Designing a minibinder for the flagellar protein FliT

Target, FliT from Opitutae: MSASKFSRFLEFLELHENLLHAETQAIAAKHLDTIESLIEAKQENLNFLLEAKEELKSNPRDDQRADELIEKILELQDRNTKSFSKLYQDKALEKKGRGREQLSQDKRLKRAYLG

Starting binder: MEFEFKVIEIKDENGKKRYILSVVDEEGNVIYSAKGLLTLEELVKEIQEQSKKYKPPPGAEIERYILEAL

Structure prediction before any mutation:
Amino acid sequence: MSASKFSRFLEFLELHENLLHAETQAIAAKHLDTIESLIEAKQENLNFLLEAKEELKSNPRDDQRADELIEKILELQDRNTKSFSKLYQDKALEKKGRGREQLSQDKRLKRAYLG
Amino acid sequence: MEFEFKVIEIKDENGKKRYILSVVDEEGNVIYSAKGLLTLEELVKEIQEQSKKYKPPPGAEIERYILEAL
């Protein structure tokens, strides 16, 4: 396996971890525009990860650092998904006093995040 | 612009996970269906290929499948 190709794959993994940490903070702060931007950044980085993986000659899970980082990323992603779902549920409980435009924005963000 | 990738996870007779992938447009019409039951690796490859044509926002479920397949 080319050391430079594997190093690039690791760089994209580290970027994904950082995006998820930023997402954790944005969700906690209820910064909806930031959450939306992070969704887009994660989408782009997932494409880079898939492309970089295709260039590898071996399974990255055989490398202990990559394997541990992927498992950490999966844990962070699961935690953020649960936190976002709670944020969305909390906003749904507020909908009696909210305008139609704000409710439409919430639905759009939920669709972008959860699918 | 709002295409949706729908993934159905099922277990085969041996308990192994398999996936059905569809792409749905804003009106709910299925505009693409991957042939047969897919493994996780095949699912991710299909998502990668179809994402070149259909630009949905990746949902958390799709993100998780991709990460699991790395």

All structures and binding effects here are computed estimates, still to be confirmed by experiment.

1. What happens when the binder changes alanine 60 to arginine, arginine 64 to lysine and leucine 67 to isoleucine? Prediction: Binding is impaired relative to the parent, the best design so far. In the binder's second helix, Ile67 misses target His16 and Gln77, which leucine reaches, and Glu63 loses its hydrogen bond to Gln77. Leucine's shape may fit better, though no replacement is tested alone.

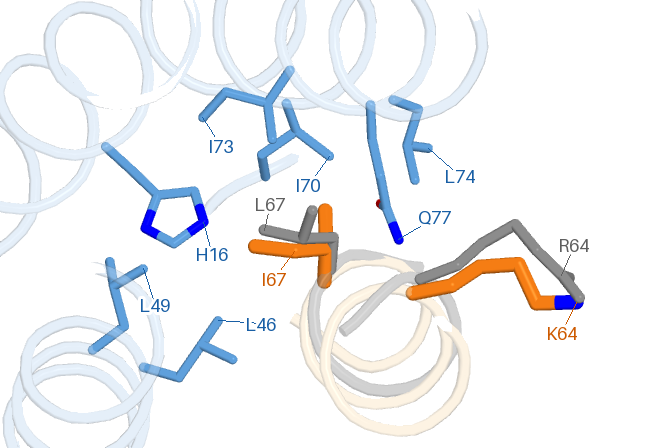
Leucine 67 to isoleucine and arginine 64 to lysine near target His16 and Gln77, with old side chains gray, new ones orange and target residues blue. Each close-up shows one of several predicted models, with close polar atoms joined by dashes; the description keeps to bonds found in a majority of the models.

2. What about glycine 59 to proline, glutamate 63 to isoleucine and leucine 67 to glutamate? Prediction: Affinity decreases sharply. Ile63 cannot make glutamate's hydrogen bonds to target His16 and Gln77 or its salt bridge to Lys42. Glu67 bonds to His16 instead, but puts a probably unfavorable charge against hydrophobic target Leu46 and Ile73.

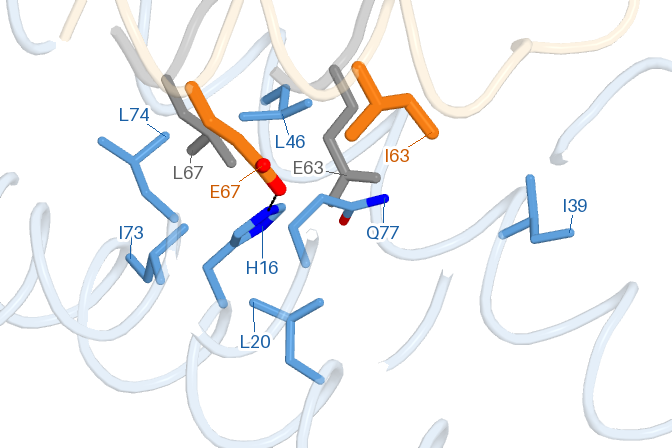
Leucine 67 to glutamate and glutamate 63 to isoleucine near target His16 and Leu46.

3. How do glutamine 48 to leucine and alanine 60 to proline fare? Prediction: They greatly impair binding. Position 48 still touches target Leu50, but Pro60 loses alanine's backbone hydrogen bonds to target Gln77 and Tyr113. Proline, rigid and lacking an amide hydrogen, is the likelier cause.

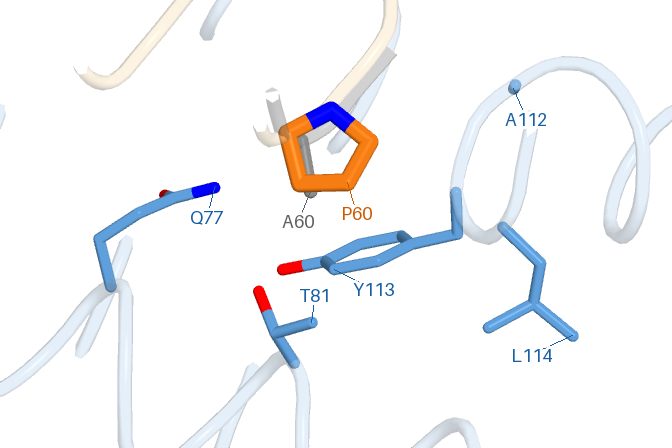
Alanine 60 to proline near target Gln77, Thr81 and Tyr113.

4. What follows from glutamate 4 to phenylalanine and isoleucine 66 to valine? Prediction: Affinity increases, and this design becomes the parent. On the first strand, Phe4 rests against target Arg111, where glutamate has no lasting contact. Val66 keeps touching target Leu46 and Leu50, while binder Arg64 gains a hydrogen bond to the backbone of target Leu74. An aromatic ring suits arginine's flat, charged group, but either replacement could contribute.

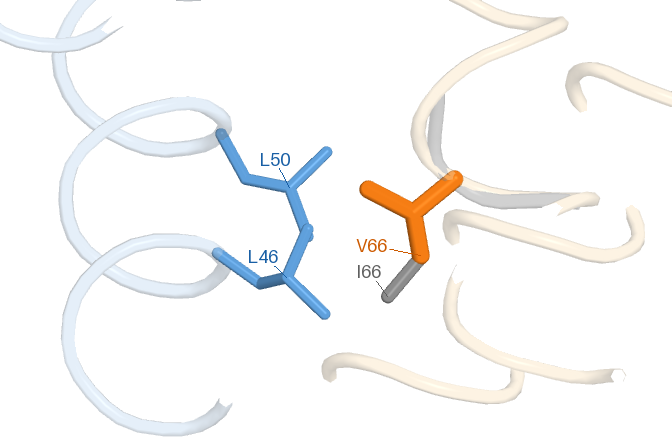
Isoleucine 66 to valine beside target Leu46 and Leu50.

5. What is the effect of phenylalanine 4 to tyrosine and proline 58 to serine? Prediction: Binding is strongly impaired. Tyr4 loses target Arg111, and loop residue 58 trades target Gln43 for Leu114. Binder Glu63 also loses its hydrogen bond to target Gln77, suggesting a disturbance beyond the loop.

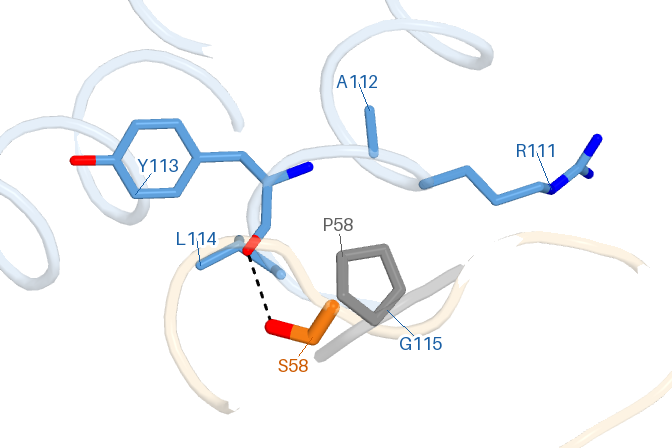
Proline 58 to serine near target Leu114, with the old binder overlaid on the new pose.

6. How does binding respond to glutamate 2 to methionine and glycine 59 to glutamate? Prediction: Affinity decreases. Position 2 has no stable contact either way, while Glu59 gains a salt bridge to target Arg108. However, binder Phe4, Gln48 and Pro58 lose their packing, and like charges approach each other across the interface, which may outweigh the gain.

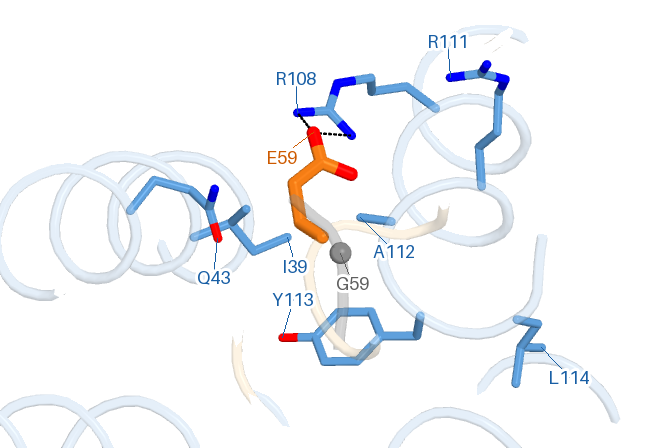
Glycine 59 to glutamate near target Ile39, Gln43 and Arg108.

7. What comes of glycine 28 to aspartate, glutamine 48 to leucine and proline 58 to isoleucine? Prediction: Binding improves, and all three replacements enter the parent. Previously out of contact, loop position 28 now forms a salt bridge with target Arg111. Leu48 touches target Asn47 as well as Leu50, and Ile58 adds a backbone hydrogen bond to target Gln43. Any of these could help.

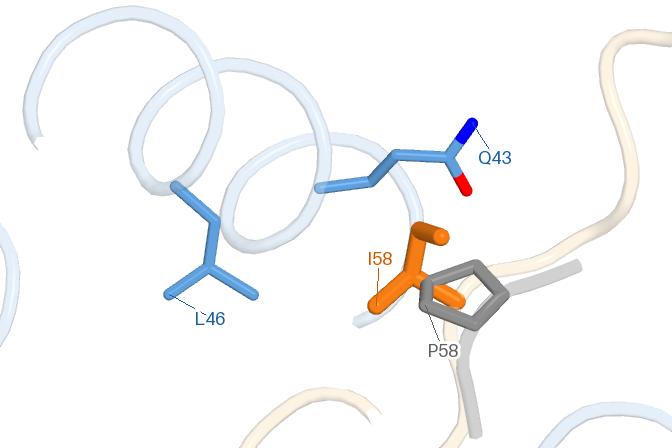
Proline 58 to isoleucine beside target Gln43 and Leu46.

8. What about glutamate 63 to valine and leucine 70 to tyrosine? Prediction: Affinity decreases greatly. The binder cannot be placed reliably, so its new contacts are unknown. Valine cannot supply Glu63's polar bonds, and tyrosine may fit poorly where Leu70 meets target Phe9, Leu49 and Lys53.

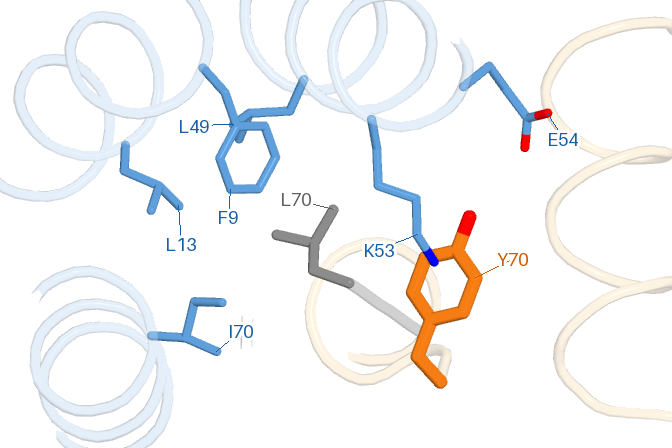
Leucine 70 to tyrosine near target Phe9 and Leu49, with the variant overlaid on the parent's pose.

9. How do tyrosine 32 to tryptophan and lysine 45 to arginine fare? Prediction: Affinity is essentially unchanged, and the parent stays. Position 32 makes no lasting contact in either form. Arg45 forms a salt bridge with target Glu54, which lysine only grazes, so an added charge pair need not bring a benefit.

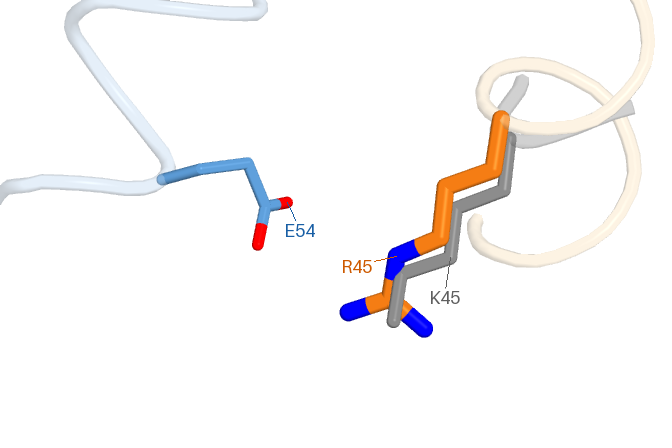
Lysine 45 to arginine beside target Glu54.

10. What happens with phenylalanine 4 to glutamate, lysine 45 to asparagine and leucine 67 to histidine? Prediction: Binding is severely impaired. No dependable arrangement of the complex emerges. Plausible causes are removing the ring beside target Arg111 and putting polar histidine where leucine meets target Leu46, Ile73 and Leu74.

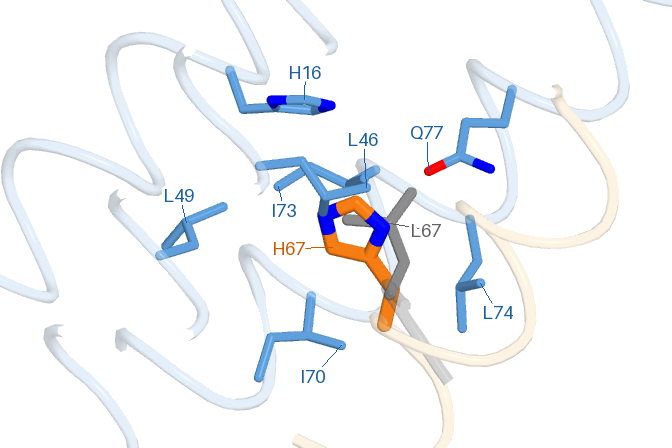
Leucine 67 to histidine near target Leu46, Ile73 and Leu74.

11. What follows from valine 44 to glycine and proline 57 to leucine? Prediction: Affinity increases, and both replacements are carried forward. Leu57 keeps proline's contact with target Ala112 and also reaches Arg108, which gains a salt bridge with binder Glu2. These gains may outweigh Gly44's reduced contact with target Leu50 and the hydrogen bonds lost by binder Ala60 and Arg64.

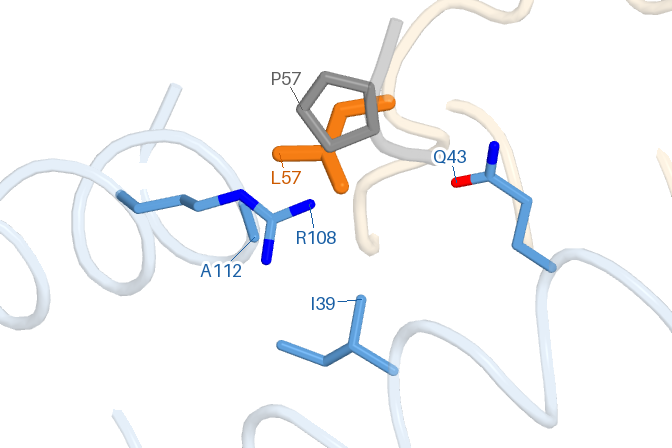
Proline 57 to leucine near target Arg108 and Ala112.

12. What is the effect of aspartate 25 to asparagine and leucine 70 to asparagine? Prediction: The pair greatly impairs binding. Position 25 only brushes target Arg111 either way. At the binder's end, Asn70 keeps target Phe9 but loses Leu49 and a backbone hydrogen bond to Lys53, suggesting that a small polar group suits this hydrophobic patch poorly.

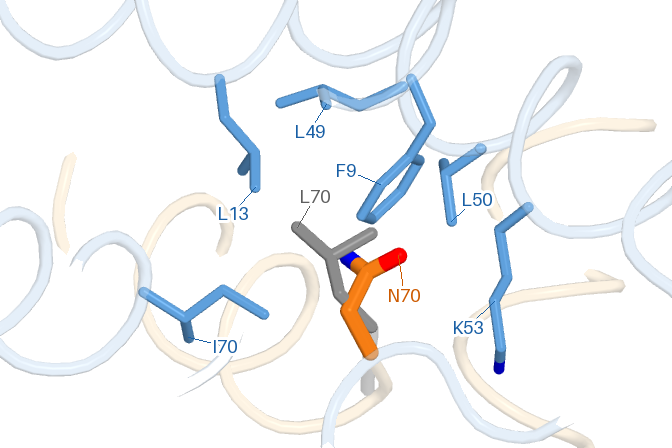
Leucine 70 to asparagine near target Phe9, Leu49 and Lys53.

13. What comes of glycine 59 to valine and arginine 64 to asparagine? Prediction: Affinity decreases. Val59 adds packing against target Arg111 and Ala112, while position 64 stays marginal. Binder Ala60 and Leu67 lose contact with target Thr81 and Gln77, respectively, perhaps because replacing the flexible glycine shifts the adjoining helix.

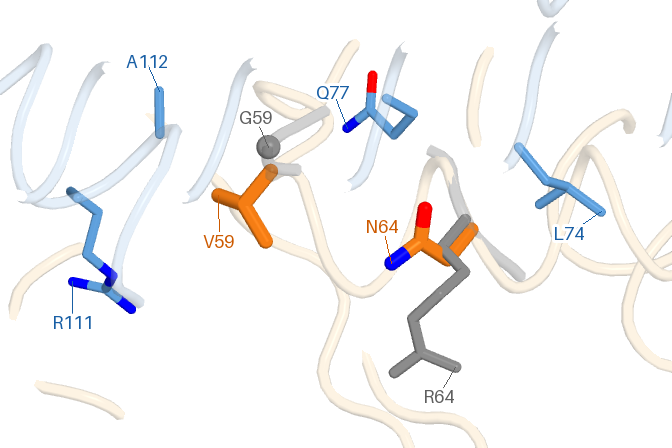
Glycine 59 to valine and arginine 64 to asparagine near target Ala112 and Gln77.

14. How do leucine 48 to serine and alanine 60 to lysine fare? Prediction: Affinity decreases steeply. Lys60 keeps alanine's contacts, whereas Ser48 retains target Leu50 but loses Asn47 and Glu51. Binder Ser51 and Leu70 also lose hydrogen bonds. Reduced packing along the first helix may be responsible, though lysine could contribute.

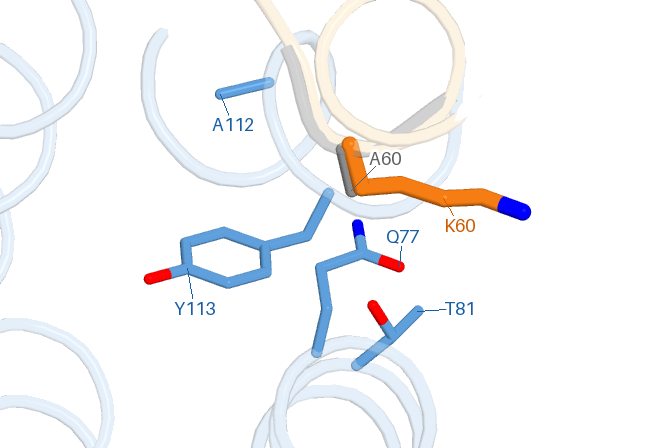
Alanine 60 to lysine near target Gln77, Thr81 and Tyr113.

15. What about isoleucine 47 to alanine and leucine 57 to lysine? Prediction: Binding is strongly impaired. Lys57 trades packing against target Arg108 for a salt bridge with Glu40, and the binder's first helix loses links to target Asn47 and Glu51. Ile47 scarcely meets the target, so any cost of shortening it may arise within the binder's fold.

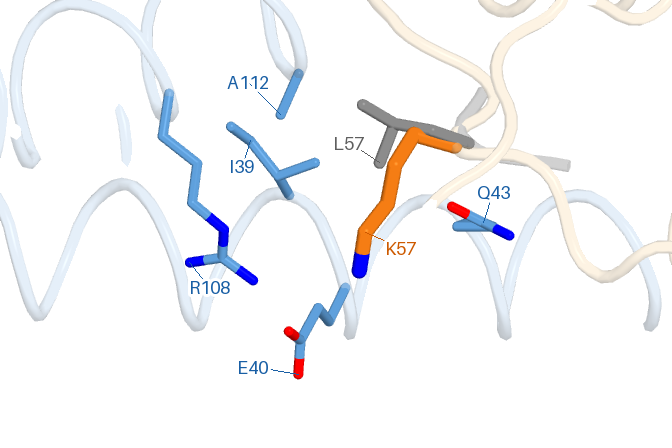
Leucine 57 to lysine near target Glu40 and Arg108.

16. What happens with leucine 48 to glutamine, glycine 59 to tryptophan and alanine 69 to tryptophan? Prediction: Affinity decreases greatly. Both tryptophans add packing, and Gln48 hydrogen bonds to target Glu54. Yet position 48 loses target Asn47 and Glu51, as do binder Ser51 and Lys52, respectively. These losses, or strain from the bulky rings, may dominate.

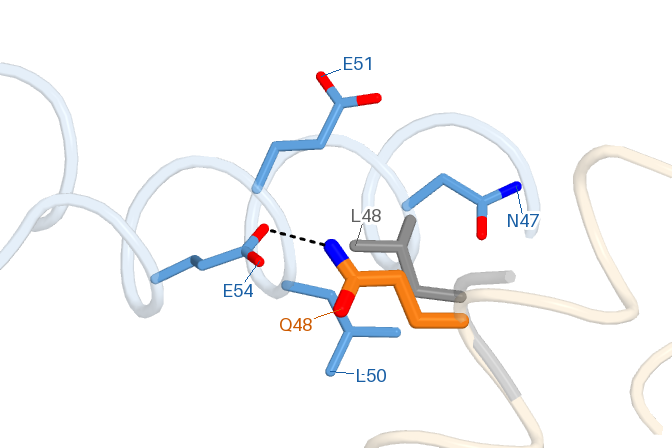
Leucine 48 to glutamine near target Asn47, Glu51 and Glu54.

The best design comes from trial 11 and includes the replacements from trials 4 and 7. Its interface is modelled with confidence, and its predicted binding is far better than the starting binder's.

Final binder: MEFFFKVIEIKDENGKKRYILSVVDEEDNVIYSAKGLLTLEELGKEILEQSKKYKPLIGAEIERYVLEAL

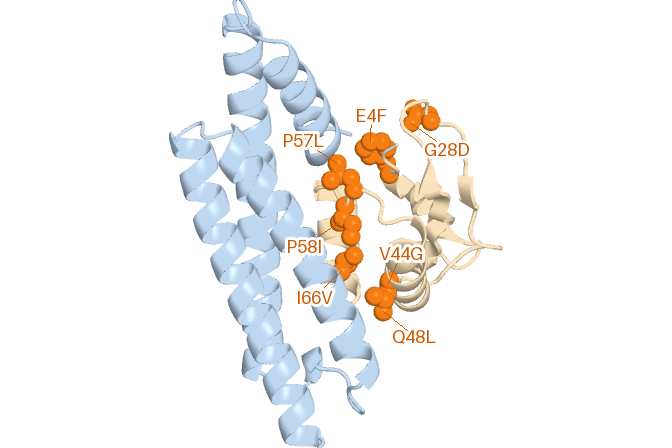
The final complex, with the target pale blue, the binder pale orange and side chains that differ from the start as orange spheres.

The predictions favor keeping the contacts of the binder's second helix and tail. These use a small Ala60 against target Thr81 and Tyr113, and an acidic Glu63 for target His16, Lys42 and Gln77. Aliphatic Val66, Leu67 and Leu70 cover the hydrophobic surface formed by target Phe9, Leu46, Leu49, Leu50, Ile73 and Leu74.

Around this core, they favor hydrophobic Leu48 against target Leu50 and Ile58 against target Gln43. They also favor a nonpolar and an acidic partner for each of two target arginines: binder Phe4 and Asp28 for Arg111, and Leu57 and Glu2 for Arg108.

They disfavor replacing binder Gly59, proline or long basic side chains at 60, nonpolar ones at 63, and polar ones at 48, 57, 58, 67 or 70. Because every trial combines replacements, each of these preferences remains an inference.